# Designing a minibinder for 3-aminobutyryl-CoA ammonia lyase

This site on 3-aminobutyryl-CoA ammonia lyase, from the Terrabacteria group, poses a mixed chemical problem. A binder has to cover nonpolar side chains spread across a helix and neighboring strands, meet the hydrogen-bonding groups of a strand backbone, and accommodate acidic residues nearby.

Target sequence: MPSLIRVRMSAHDAHYGGNLVDGARVLQLFGDVCTEICIRNDGDEGLFRAYRDIEFLAPVYAGDYLEVRGELTRVGRTSRDILLTAHKVIAADYEQGDSCARVLDEPVLVCKATGICVVTADRQKRSG

Starting binder, 64 residues: SDERFRRKKEILLKWAKNFAKSFNEAFGTDYVLEKAEYFLEKDGSVTAIFYYKPNGLIVVVKYK

Structure prediction before any mutation:
Amino acid sequence: MPSLIRVRMSAHDAHYGGNLVDGARVLQLFGDVCTEICIRNDGDEGLFRAYRDIEFLAPVYAGDYLEVRGELTRVGRTSRDILLTAHKVIAADYEQGDSCARVLDEPVLVCKATGICVVTADRQKRSG
Amino acid sequence: SDERFRRKKEILLKWAKNFAKSFNEAFGTDYVLEKAEYFLEKDGSVTAIFYYKPNGLIVVVKYK
């Protein structure tokens, strides 16, 4: 049950100096992906419970475009484990100009985590 | 050098505190940084492992 969101990092996401985007913003996007996966699997948005194994592997700047992906990796009675990755696919290019950006030949992995979401038994819909 | 390692640790510690603040606001949690471990890599980059309470959230950050 894959999910994909493509998002441009705005200046308001980067209020921590040097146009650097807050890691928590990336985790909010992971949350949106987790919600979609719970909807596709269970017919319910579920509830975020925790992240496990969070790694921030490269910086993210305002003007970058991220592709945020999730894949359901385990289904328990109520818990869902979701592998979450964020890749930079377009990078802001401040050396060339304030509004310049470059489409990357190879996406750069910037964040990964395992999301744990819960859908209680009474909220689980029977899939068709 | 030791000074570059020290500077990177200071940057990473500030990042970890700001991350918790932002994460708590976004997700309605109350994580507080409990412990940090720092490793200087051969290429001069620093890997940090941050441990947050409650519930033992672990965040790994690779800086440069």
């Amino acid at each position: 049950m894959p999910s994909l969101i493509r998002v441009r990092m705005s200046a308001h996401d980067a209020h921590y100096g040097g146009n650097l985007v807050d890691g928590a913003r990336v985790l909010q996007l992971f949350g949106d992906v987790c919600t979609e996966i719970c909807i596709r699997n269970d017919g319910d948005e579920g509830l975020f419970r925790a992240y496990r194994d969070i790694e921030f592997l490269a910086p993210v700047y305002a003007g970058d475009y991220l592709e945020v992906r999730g894949e359901l990796t385990r289904v328990g009675r109520t818990s869902r484990d979701i592998l979450l990755t964020a890749h930079k696919v377009i990078a802001a290019d401040y050396e060339q100009g304030d509004s310049c950006a470059r489409v990357l030949d190879e996406p750069v992995l910037v964040c990964k985590a395992t999301g744990i979401c819960v859908v209680t038994a009474d909220r689980q819909k029977r899939s068709g | 050098s030791d000074e570059r390692f020290r500077r990177k640790k200071e940057i990473l510690l500030k990042w970890a505190k700001n991350f918790a603040k932002s994460f708590n606001e976004a997700f309605g949690t109350d994580y507080v940084l409990e412990k940090a471990e720092y490793f200087l890599e051969k290429d001069g980059s620093v890997t940090a492992i941050f441990y947050y309470k409650p519930n033992g959230l672990i965040v790994v950050v690779k800086y440069k």

Initially, the binder's first helix sets Trp15, Phe19, Phe23 and Phe27 against a surface that includes target Leu27, Phe48, Tyr51 and Phe56. Its third strand pairs with the backbone of target Ile54 and Phe56.

Each variant is built on the best design so far and compared with it. All structures and changes in binding come from computation, not experiment.

## I11A, D30S, T47S and V59M

With these substitutions in place, the binder is predicted to bind worse. Only binder Val59 has steady contacts beforehand, with target Ile54 and Phe56. The variant cannot be placed reliably on the target, so the cause is unresolved, and the starting design stays.

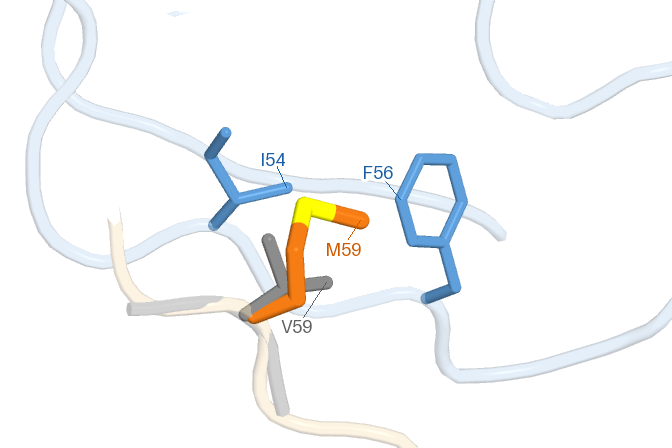
V59M near target Ile54 and Phe56, with the variant laid onto the earlier pose, the old side chain gray, the new one orange and target residues blue. The close-ups each come from a single predicted structure, whose polar contacts are dashed; the discussion ignores those that don't recur across predictions.

## K53S

K53S appears inconsequential for predicted binding. Neither lysine nor serine at this position in the binder's second strand makes lasting contact with the target, which may be why losing the charge matters little. Lysine is retained.

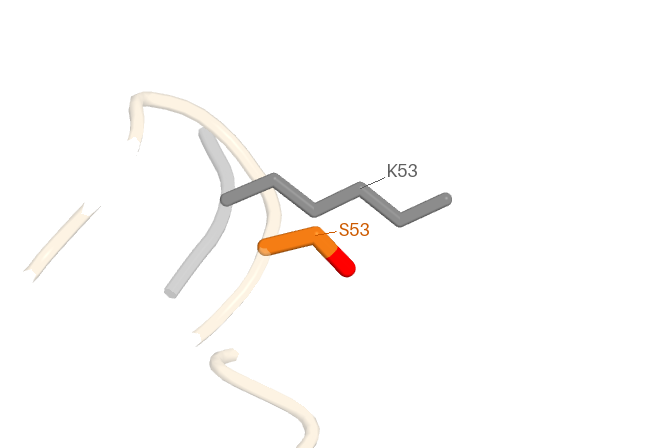
K53S, with no target residue near enough to draw.

## A26D

Modeling suggests that A26D loosens binding. Binder Ala26 rests against target Gln28, while the aspartate variant has no dependable bound arrangement. A larger, charged group may be hard to accommodate where the helices meet. Alanine stays.

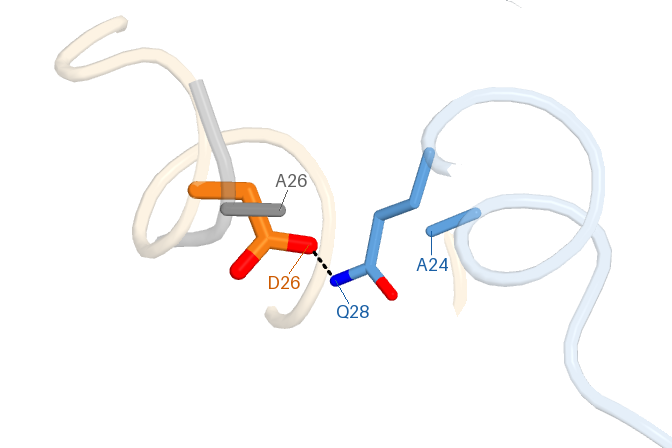
A26D with target Ala24 and Gln28.

## F23V

With F23V in place, the binder is expected to bind worse. Binder Phe23 reaches from the helix to target Leu27 and Tyr51. The variant's placement is uncertain, but valine is probably too short to cover that surface, and it also favors helices less. It is not kept.

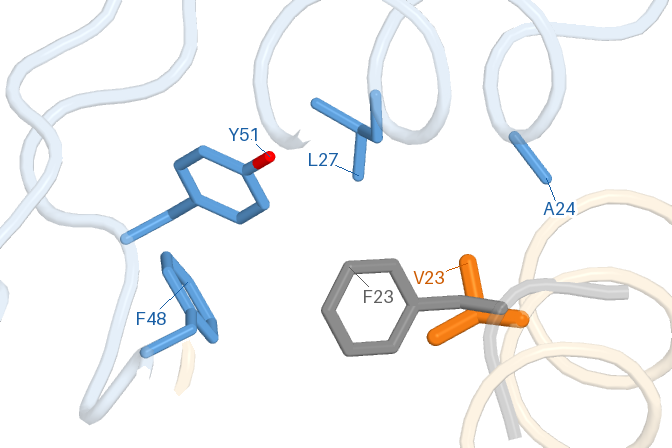
F23V with target Ala24, Leu27, Phe48 and Tyr51.

## F19M, S22H, V59D and K62Y

This combination appears detrimental to predicted binding and is dropped. In the binder's helix, Phe19 covers target Gly23, Ala24, Leu27 and Phe56, and Ser22 hydrogen-bonds to target Asp22. In its strand, Val59 and Lys62 both engage target Phe56. Losing an aromatic ring or putting a charge against nonpolar surface could each be costly, but no reliable complex emerges to distinguish the effects.

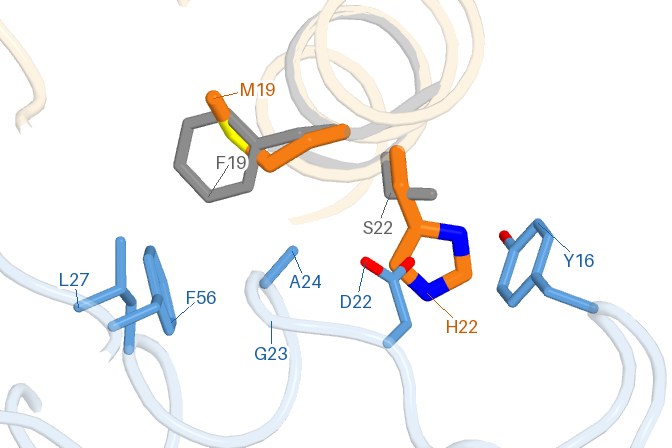
F19M and S22H laid onto the earlier pose, near target Tyr16, Asp22, Leu27 and Phe56.

## T47Y, P54D, L57E and K64R

The modeled complex suggests that these substitutions together tighten binding, and all are carried forward. Where binder Lys64 has no steady partner, Arg64 forms a salt bridge with target Glu55, makes a backbone hydrogen bond with target Phe56 and lies against target Leu57. Binder positions 47 and 54 stay out of steady contact, and L57E gives up only a glancing touch on target Tyr51 and Ile54.

The strand pairing also shifts. Binder Val61 gains contact with target Ile54, while binder Lys62 gains a backbone hydrogen bond to that residue and contact with target Glu55. Binder Val59 and Val60 lose their close packing. The strand seems to slide along its partner, though no single substitution can be credited.

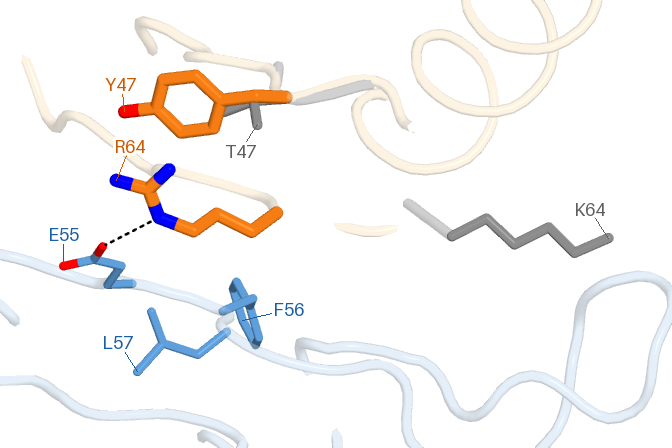
K64R and T47Y, with the old binder laid onto the new pose and target Glu55, Phe56 and Leu57 drawn.

## V60R

With V60R in place, this binder is predicted to bind worse. Valine and arginine alike only graze target Ile54 from the binder's third strand, so the contacts do not explain the loss. Valine is retained.

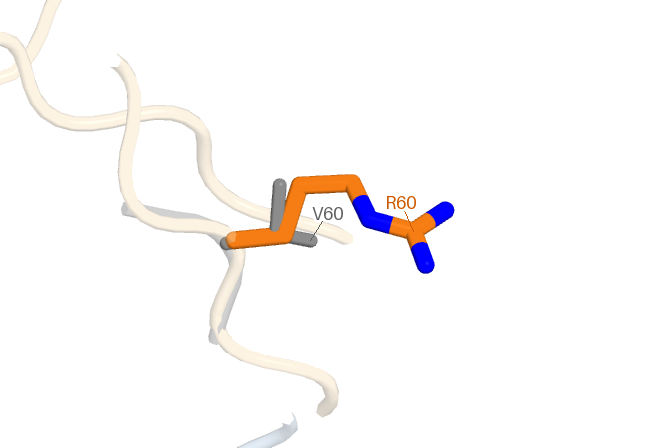
V60R, with no target residue within drawing distance.

## F23L, F27L, V59L and V61I

These substitutions appear highly detrimental to predicted binding and are dropped. Binder Phe23 and Phe27 both lie against target Leu27, Phe48 and Tyr51, with Phe27 also reaching target Gln28. Binder Val61 contacts target Ile54 and Phe56, while binder Val59 is marginal. The variant has no trustworthy placement. Since every replacement is nonpolar, shape and aromatic surface probably matter beyond hydrophobicity alone.

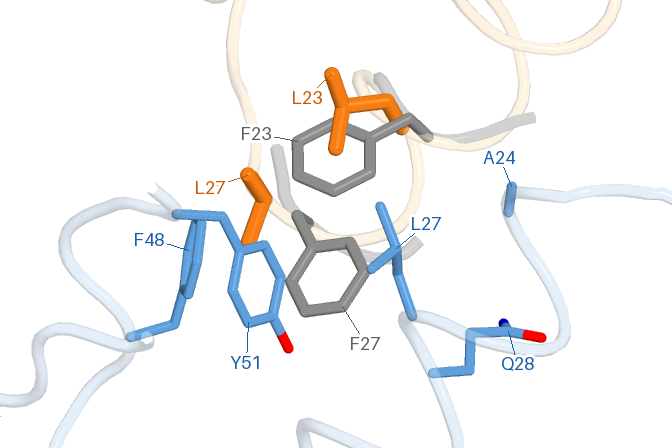
F27L and F23L laid onto the earlier pose, near target Leu27, Gln28, Phe48 and Tyr51.

## S22D, V46I, V59M and R64K

The modeled complex suggests that this set tightens binding greatly, and it becomes the best design so far. At binder position 22, serine's hydrogen bond to target Asp22 gives way to an aspartate that hydrogen-bonds to target Tyr16 and nestles against it. The new side chain also touches target Asp22, an apparently tolerated meeting of like charges.

Binder Met59, longer and more flexible than valine, settles onto target Ile54. Binder Ile46 makes no steady contact. Binder Lys64 loses the salt bridge to target Glu55 but keeps the backbone bond to target Phe56, so that bridge seems dispensable. S22D and V59M are plausible contributors, but neither is isolated, and V59M also belongs to an earlier losing set.

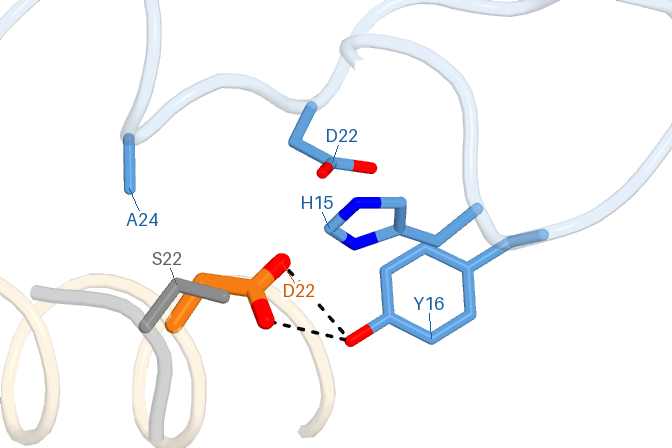
S22D with target His15, Tyr16, Asp22 and Ala24.

## N18V

With N18V in the helix, computed binding is worse. Valine still touches target Tyr16, as asparagine does, but binder Asp22 loses its hydrogen bond and packing with that tyrosine. Binder Trp15 also trades target Phe56 for target Leu20. Asparagine may help its neighbors stay in position, and it is retained.

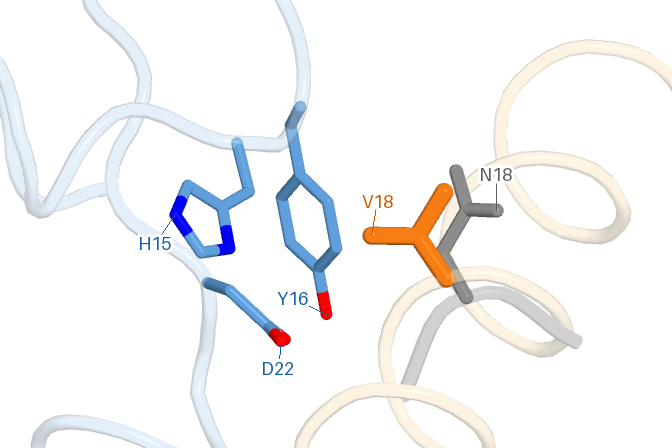
N18V with target His15, Tyr16 and Asp22.

## N18D, F19Y, F27I and K62R

This set appears strongly detrimental to predicted binding and is discarded. It alters binder Asn18 beside target Tyr16, the phenylalanines flanking target Leu27, and the strand-pairing binder Lys62. A hydroxyl against nonpolar surface or the loss of a ring could be responsible, but the variant's contacts are too uncertain to tell.

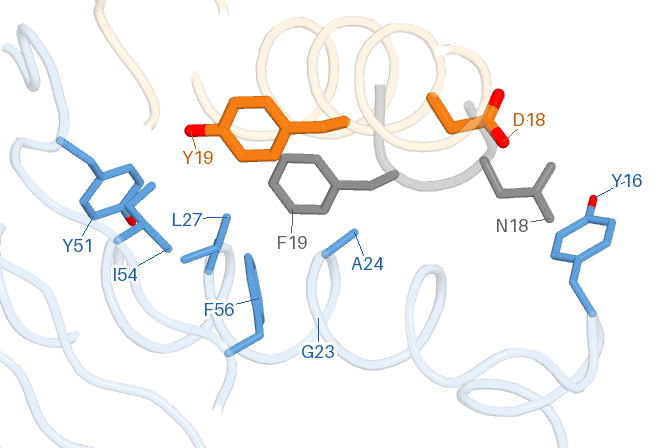
F19Y and N18D near target Tyr16, Gly23, Leu27 and Phe56.

## F19W

Modeling suggests that F19W alone loosens binding greatly. Binder Phe19 fits against target Gly23 and Ala24, close to the helix backbone, and also meets target Leu27 and Phe56. No convincing complex is found with tryptophan, whose larger ring system may not fit this space. Phenylalanine stays.

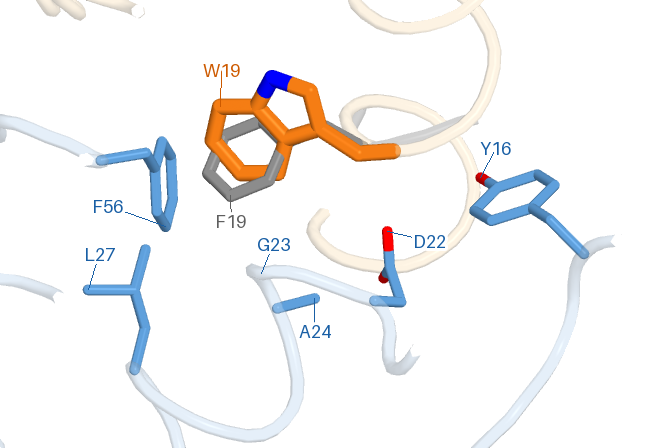
F19W near target Gly23, Ala24, Leu27 and Phe56.

## V60R alongside binder Met59

With V60R in the current design, the binder is predicted to bind better, and the substitution is carried forward. Valine only brushes target Ile54, whereas binder Arg60 makes a backbone hydrogen bond with it and a salt bridge with target Asp53.

Neither interaction appears in the earlier V60R variant. The intervening substitutions, perhaps the adjacent V59M, may seat the strand so that arginine can engage. A substitution's predicted effect can thus reverse with its surroundings.

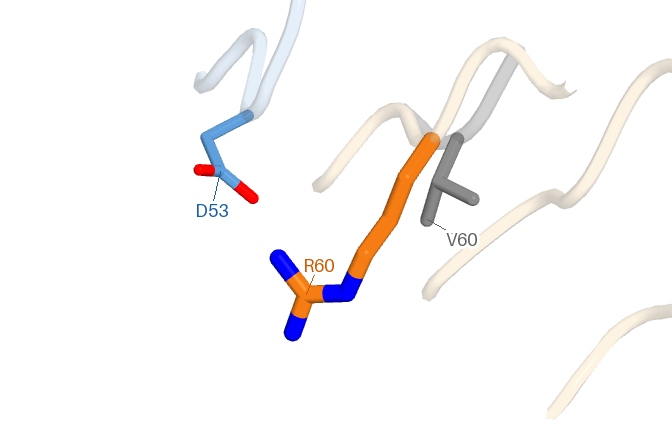
V60R with target Asp53.

## N18G, F19W, D22L and F27L

Together these appear very damaging to predicted binding, and none is kept. They replace binder Asn18 and Asp22, which engage target Tyr16, along with rings that cover target Leu27. Glycine may also destabilize the helix. The bound arrangement is unresolved, and because F19W is so costly alone, little can be inferred about the others.

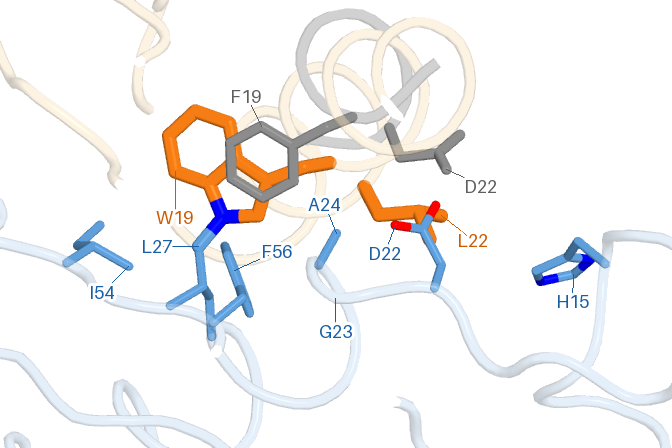
F19W and D22L near target Asp22, Gly23, Leu27 and Phe56.

## F23L

The modeled complex suggests that F23L loosens binding. Leucine keeps the contact with target Leu27 but loses target Phe48 and Tyr51. Together with F23V, this implies that the position needs phenylalanine's reach toward the target's aromatic residues. Binder Phe23 is retained.

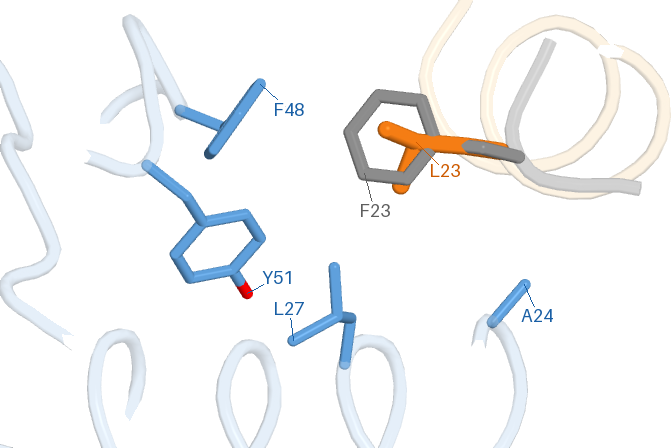
F23L with target Ala24, Leu27, Phe48 and Tyr51.

## R60K

With R60K in place, the binder is expected to bind about the same. Lysine preserves the backbone hydrogen bond to target Ile54 but lacks the salt bridge to target Asp53. The earlier gain may therefore owe more to strand pairing, or to positive charge generally, than to that particular bridge. Arginine stays.

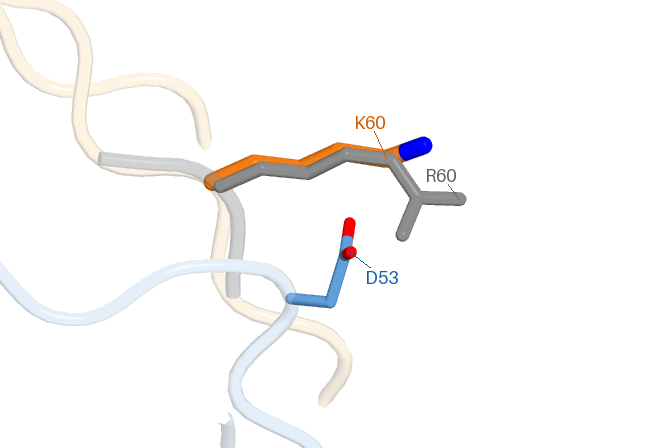
R60K with target Asp53.

## F23Y, A26W, F27L and E57Y

This combination appears severely detrimental to predicted binding and is dropped. It changes the rings facing target Leu27, Phe48 and Tyr51, and replaces the small alanine beside target Gln28 with tryptophan. Binder Glu57 only skims target Arg49 and Ala50 beforehand. Disrupted helix packing is a reasonable guess, though the variant cannot be positioned with confidence.

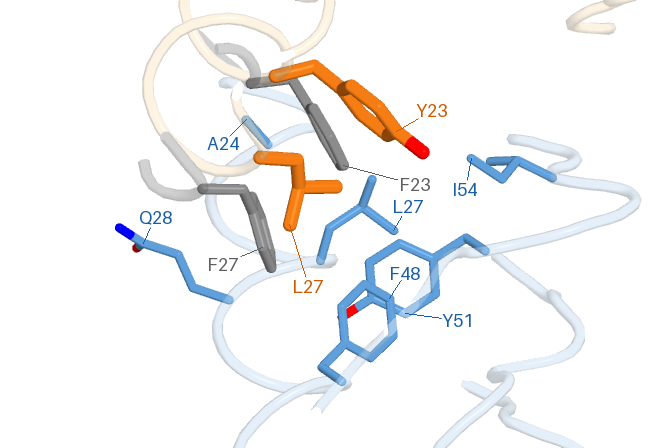
F23Y and F27L near target Leu27, Gln28, Phe48 and Tyr51.

## S22D, V46I, T47Y, P54D, L57E, V59M and V60R combined

The best design overall comes from the second V60R variant and carries these substitutions, with position 64 back at lysine. It is predicted to bind far better than the start, and its interface is modeled with confidence.

Final sequence: SDERFRRKKEILLKWAKNFAKDFNEAFGTDYVLEKAEYFLEKDGSIYAIFYYKDNGEIMRVKYK

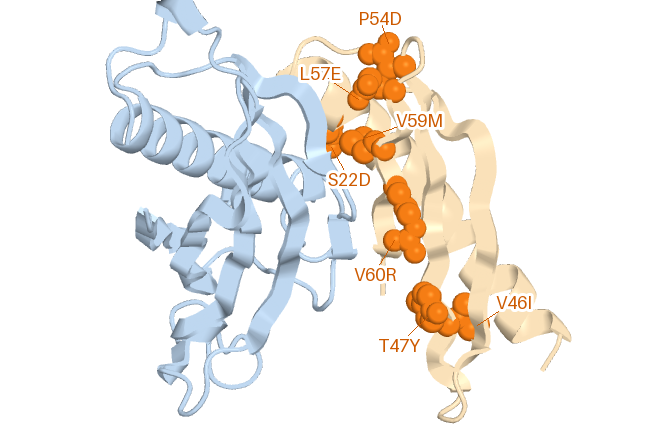
The whole final complex, with the target pale blue, the binder pale orange and side chains that differ from the start as orange spheres.

## What this target wants from a binder

The predictions favor an aromatic helix face over target Leu27, Phe48, Tyr51 and Phe56, supplied by binder Trp15, Phe19, Phe23 and Phe27. Single substitutions support phenylalanine at 19 and 23, while the case for 27 rests on its contacts and on combined changes. Around this core, the favored binder has a small alanine at 26 and polar Asn18 and Asp22 against target Tyr16.

They also favor a strand paired with target Ile54 and Phe56, through the backbone of binder positions 60, 62 and 64. Binder Met59, Val61 and Tyr63 cover the same target residues with nonpolar or aromatic surface. Arginine or lysine suits position 60 in the final setting, although neither the salt bridge to target Asp53 nor that to Glu55 seems essential.

The models argue against tryptophan at binder position 19, smaller aliphatic residues at 23, valine at 18 and aspartate at 26. Every variant that replaces binder Phe19, Phe23 or Phe27 is predicted to bind worse, so the favored course is to preserve those rings and vary the polar rim and the strand.